Substitutions in an antibody Fv modelled against a Myxococcota RNase III domain-containing protein

The binder covers a largely helical surface of an RNase III domain-containing protein from Myxococcota, where leucine side chains lie among charged and polar residues beside a short loop. Structures and binding changes alike are computed, not measured, and reflect how each variant's predicted interface is rated.

Target sequence: MIDLRQRSVRTLAWLGDVEFEREVRFRLARRGDFSTDRLDSMKSRIVRAEAQARLLERILPELRADELALVQRGRNAAPPAARRGKGRSTREYRAATGLEALIAGWCIDEVSGRARFDALLGPLLDEAITDALAADARRPRRG

Starting Fv: VH: QVQLVQSGAEVKKPGSSVKVSCKASGGSFSLYPMHWVRQAPGQGLEWIGRIDPKDGDTNYNQKFKGRATITADKSTSTAYMELSSLRSEDTAVYYCARNWGRYHDALGYWGQGTLVTVSS VL: QIQLTQSPSSLSASVGDRVTITCSASSSISFLYWYQQKPGKAPKAWIYYADFLASGVPSRFSGSGSGTDYTLTISSLQPEDFATYYCQQSDSTPLTFGGGTKVEIK

Binder residues are marked HC (heavy chain) or LC (light chain) and numbered sequentially along each chain. In the starting model, HC Y32 and the CDR-H3 loop meet target L60 through R64, with HC H104 reaching target L68. The light chain, mainly through CDR-L2, touches target E57, L60, L68, Q72, R75 and R91. Each candidate is made from, and compared with, the best design so far, called the baseline.

(1) HC D57T is predicted to be helpful and is carried forward. Neither aspartate nor threonine at this CDR-H2 position touches the target consistently. Elsewhere, HC R102 stops packing against target E62, and LC F52 against target E57. The substitution removes a negative charge, but the contacts do not explain the gain.

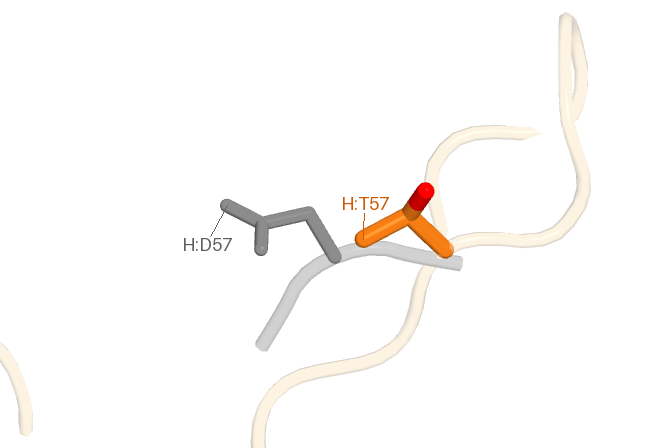
HC D57T, with the old side chain gray and the new one orange; target residues, blue in close-ups, are too distant to appear here. Each close-up shows one of several predicted models, with close polar atoms joined by dashes; the text follows the consensus of the predictions, so the two can differ.

(2) HC Y32H/LC S55H ranks worse, and the baseline stands. In CDR-H1, HC Y32 hydrogen-bonds to target E62, whereas the shorter histidine holds no stable contact, although HC R102 regains its packing on that glutamate. LC position 55, in CDR-L2, has no steady partner before or after. The lost hydrogen bond is the likelier cause, but the substitutions are not tested separately.

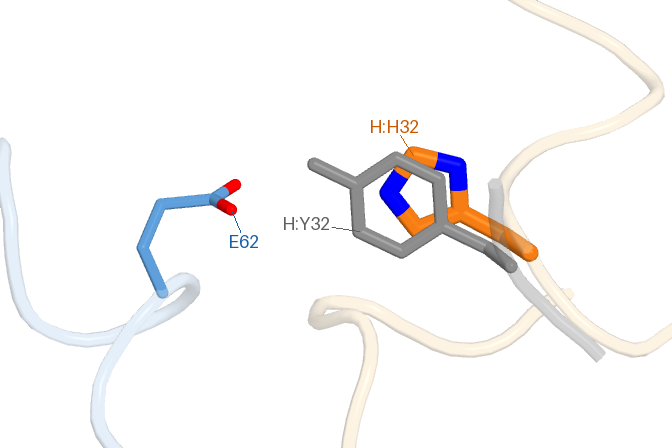
HC Y32H, shown with target E62.

(3) With HC Y103V/LC F52W, predicted binding is much stronger, and both substitutions enter the baseline. In CDR-L2, tryptophan keeps the phenylalanine's contacts with target L56, L60 and R75 and extends to E57 and A95. In CDR-H3, valine retains target E62 but gives up L63 and R64. Nearby, LC Y49 gains a hydrogen bond to the target L60 backbone, LC F31 reaches target A65, HC R102 trades its backbone hydrogen bond with target P61 for one to E62, and HC Y32 loses its bond. The larger ring plausibly covers the nonpolar patch more fully, though neither substitution can be credited alone.

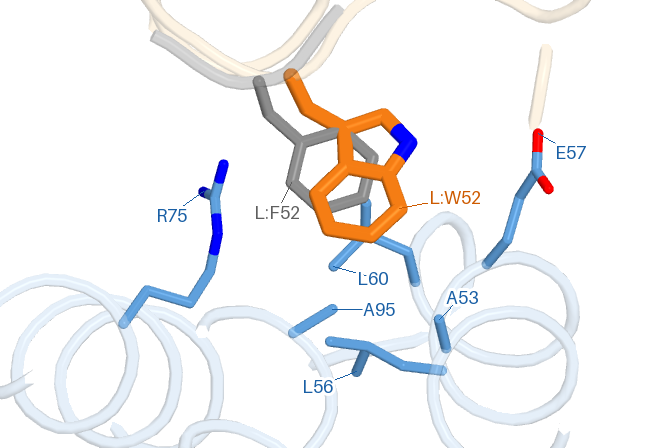
LC F52W among target A53, L56, E57, L60, R75 and A95.

(4) The calculation disfavors HC S28T/HC D55Y/LC W52F, which is set aside. The heavy-chain positions, in CDR-H1 and CDR-H2, make no lasting target contact in either form. Phenylalanine at LC 52 keeps target L60 and R75 but leaves L56, E57 and A95 for L68, V71 and Q72. This suggests that the smaller ring cannot span the same patch, although the other substitutions may contribute.

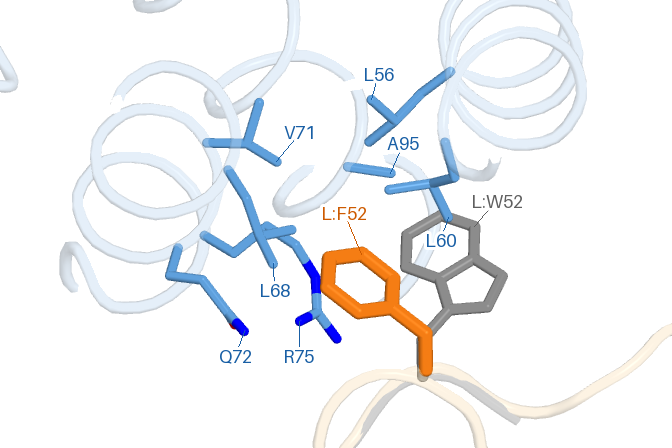
LC W52F with target L56, L60, L68, V71, Q72, R75 and A95.

(5) HC V103T/LC W52Y ranks far worse and is not kept. In the baseline, HC V103 rests against target E62, and LC W52 against target L56, E57, L60, R75 and A95. The candidate cannot be placed reliably, so its contacts are unknown. Both substitutions put a hydroxyl into a packing position, which may be costly, but their effects cannot be separated.

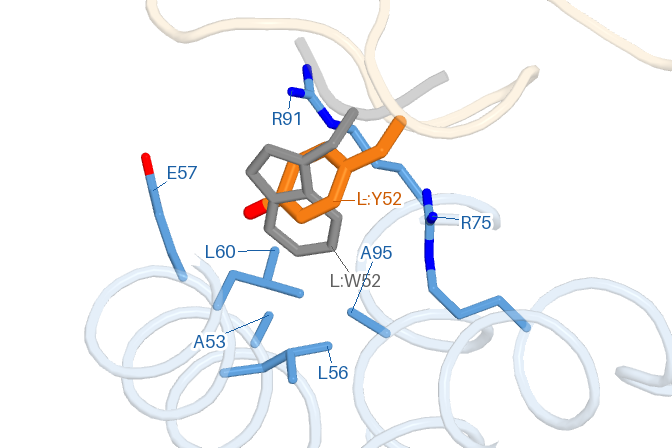
LC W52Y with target residues including L56, L60, R75 and A95.

(6) HC W100V is predicted to weaken binding, so the tryptophan stays. This CDR-H3 residue lies across target L60 and P61, while valine reaches only P61. HC V103 also loses its packing on target E62, and LC Y49 its hydrogen bond to the target L60 backbone. The broad indole ring appears both to cover nonpolar surface and to steady neighboring contacts.

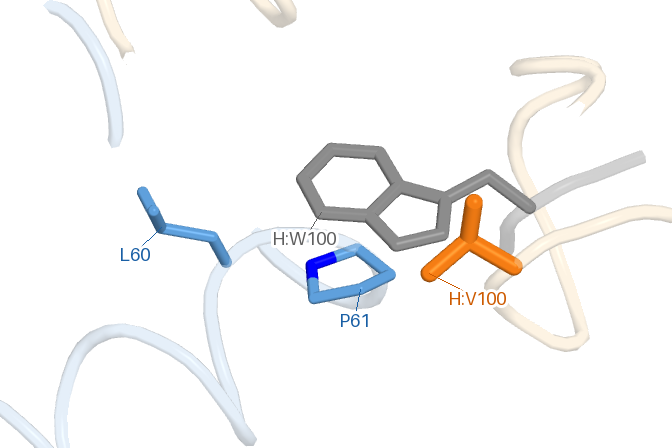
HC W100V beside target L60 and P61.

(7) LC Y49G is predicted to be very harmful and is dropped. The CDR-L2 tyrosine lies against target L60 and L68, hydrogen-bonds to the L60 backbone, and bonds through its own backbone to target Q72. With glycine, no dependable binding geometry emerges. Loss of the ring and hydroxyl is the likely reason, perhaps compounded by a more flexible loop.

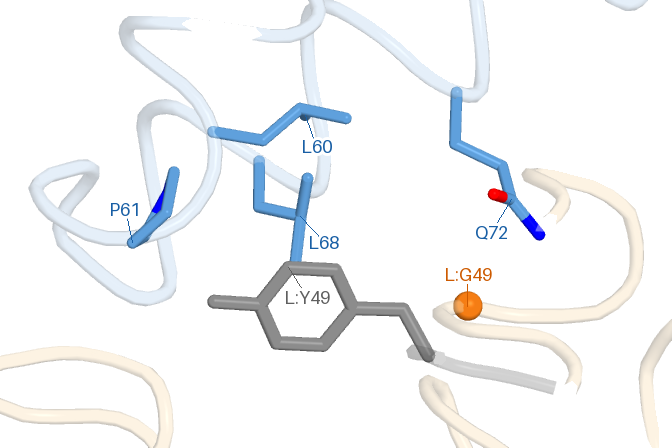
LC Y49G with target L60, P61, L68 and Q72.

(8) HC V103Y/LC F31L/LC D51V ranks better and becomes the baseline. The restored HC Y103 again spans target E62, L63 and R64. In CDR-L1, leucine only grazes target L68, where phenylalanine packed against A65 and L68. At LC 51, in CDR-L2, valine replaces a salt bridge to target R75 with packing against that residue. HC Y32 recovers its hydrogen bond to target E62, the backbone bond of HC R102 returns from target E62 to P61, and LC W52 exchanges target E57 for V71. Broader coverage of the target loop may outweigh the losses, but no single substitution is shown to be responsible.

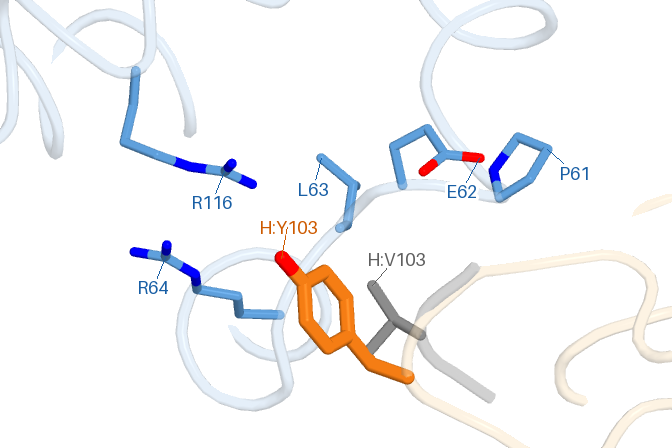
HC V103Y with target P61, E62, L63, R64 and R116.

(9) Predicted binding is much weaker for HC Y103V/LC W52N, leaving the baseline unchanged. The candidate removes the tyrosine covering target E62 through R64, along with the tryptophan that touches target L56, L60, V71, R75 and A95 and hydrogen-bonds to Q72. Its own placement is uncertain. Since valine at HC 103 is tolerated in candidate 3, suspicion falls mainly on asparagine, which is small and polar for such a hydrophobic site.

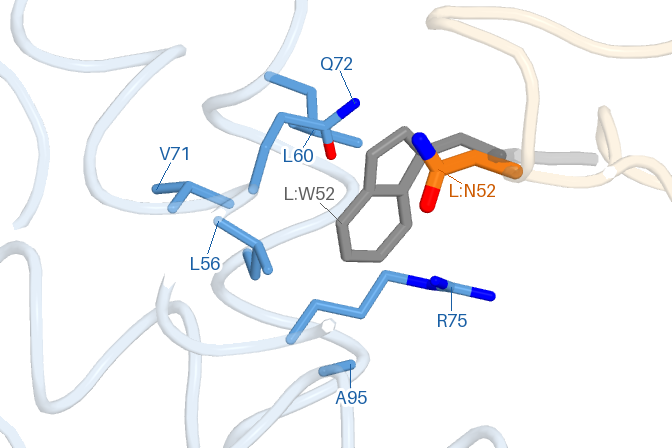
LC W52N, laid onto the baseline pose, with target L56, L60, V71, Q72, R75 and A95.

(10) HC G101S/HC H104L/LC W52Q is strongly disfavored by the calculation and is discarded. In the baseline CDR-H3, HC G101 brushes target P61 and E62, while HC H104 hydrogen-bonds to the target L63 backbone and rests on A65. The new contacts cannot be assigned with confidence. Leucine cannot supply the histidine's hydrogen bond, glutamine lacks the tryptophan's broad face, and serine may restrict the loop; any of these could matter.

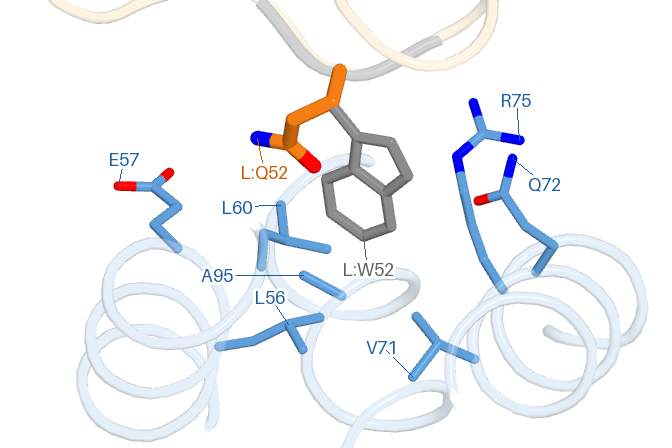
LC W52Q, superimposed on the baseline pose, with target residues including L56, L60, V71, Q72 and R75.

(11) HC Y32T ranks far worse, and tyrosine is retained. Threonine loses the hydrogen bond to target E62 and finds no steady replacement. The bonds from HC H104 to the target L63 backbone and from LC Y49 to the target L60 backbone also disappear. Together with candidate 2, this suggests that the tyrosine's reach matters, although candidate 3 fares well with the tyrosine present and its bond absent.

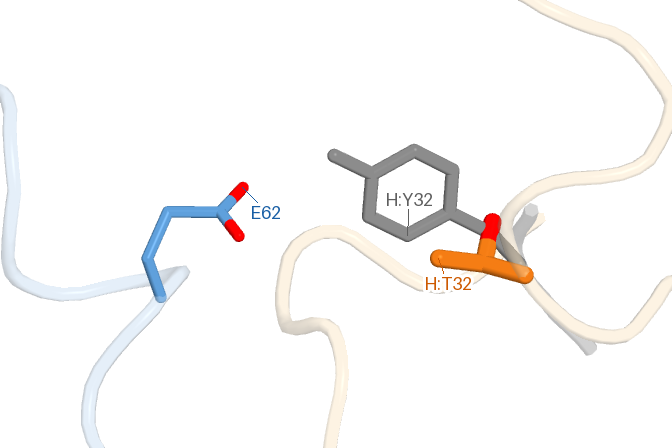
HC Y32T, shown with target E62.

(12) HC H104M is predicted to weaken binding greatly and is not adopted. The histidine's hydrogen bond to the target L63 backbone and its packing on A65 give way to glancing contact with L63 and R64, and the binder shifts on the target. Methionine has no side-chain hydrogen-bond donor, so a reasonable inference is that the polar ring helps position CDR-H3.

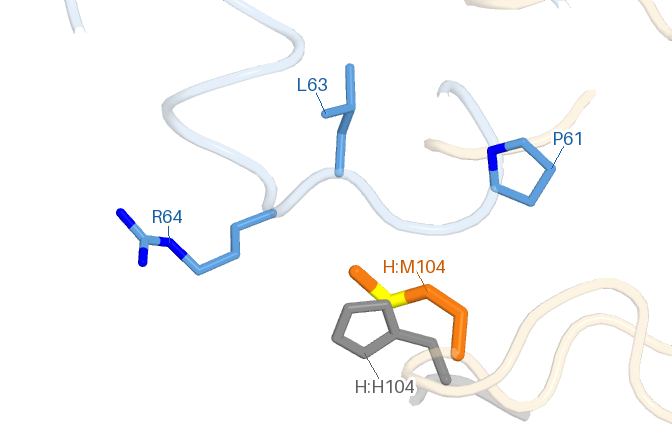
HC H104M, with the baseline binder laid onto the new pose, beside target P61, L63 and R64.

(13) For HC G101E/LC L31M/LC Y49V, predicted binding is far weaker, and the baseline holds. The model settles on no trustworthy arrangement. Beforehand, HC G101 only skims target P61 and E62, and LC L31 target L68, whereas LC Y49 both packs and hydrogen-bonds at target L60. Losing that tyrosine may be enough, as in candidate 7, although a new glutamate near target E62 could add repulsion.

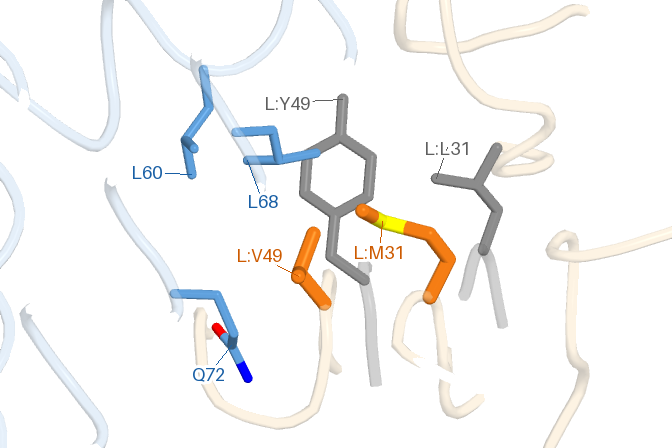
LC Y49V and LC L31M with target L60, L68 and Q72.

(14) HC Y103N/LC L31I/LC Y49N is predicted to be very harmful and is not carried forward. Asparagines replace the rings lying on target E62 through R64 and on target L60 and L68, while isoleucine replaces a leucine at the edge of the interface. The resulting complex is too uncertain to read. Short polar side chains probably cannot reproduce the tyrosines' packing, but the share of each substitution is unresolved.

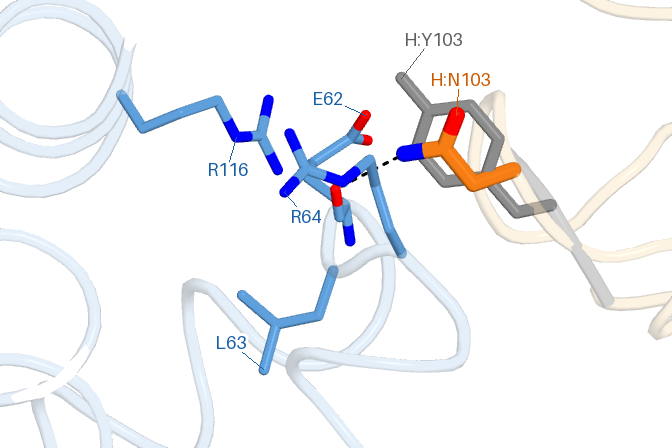
HC Y103N with target E62, L63, R64 and R116.

The best design overall is candidate 8, which carries HC D57T/LC F31L/LC D51V/LC F52W relative to the start. It ranks far better than the starting Fv, and its interface is predicted with confidence.

Final Fv: VH: QVQLVQSGAEVKKPGSSVKVSCKASGGSFSLYPMHWVRQAPGQGLEWIGRIDPKDGTTNYNQKFKGRATITADKSTSTAYMELSSLRSEDTAVYYCARNWGRYHDALGYWGQGTLVTVSS VL: QIQLTQSPSSLSASVGDRVTITCSASSSISLLYWYQQKPGKAPKAWIYYAVWLASGVPSRFSGSGSGTDYTLTISSLQPEDFATYYCQQSDSTPLTFGGGTKVEIK

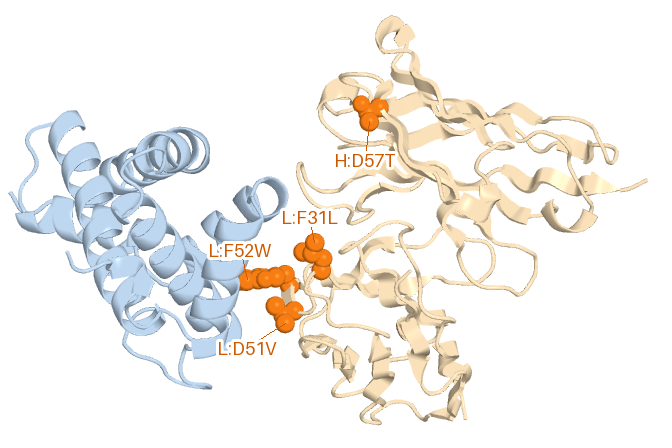
The final complex, with the target pale blue, the binder pale orange and the side chains that differ from the start as orange spheres.

Against this target, the predictions favor large aromatic side chains on the nonpolar helical surface: tryptophan at LC 52 across target L56, L60, V71, R75 and A95, tyrosine at LC 49 on target L60 and L68, and tryptophan at HC 100 over target L60 and P61. Around the loop they favor well-placed polar groups, with HC Y32 bonding to target E62 and HC H104 to the target L63 backbone. HC R102 adds a salt bridge to target E62, and the backbone of LC S59 and F61 bonds to target R91, though these positions are never varied. Tyrosine at HC 103, leucine at LC 31 and valine at LC 51 are favored as a set, and threonine at HC 57 is favored without an evident contact. The calculations argue against shrinking HC Y32, HC W100 or LC Y49 and against a nonpolar replacement for HC H104. Every candidate that replaces LC W52 also ranks worse, though always alongside other substitutions.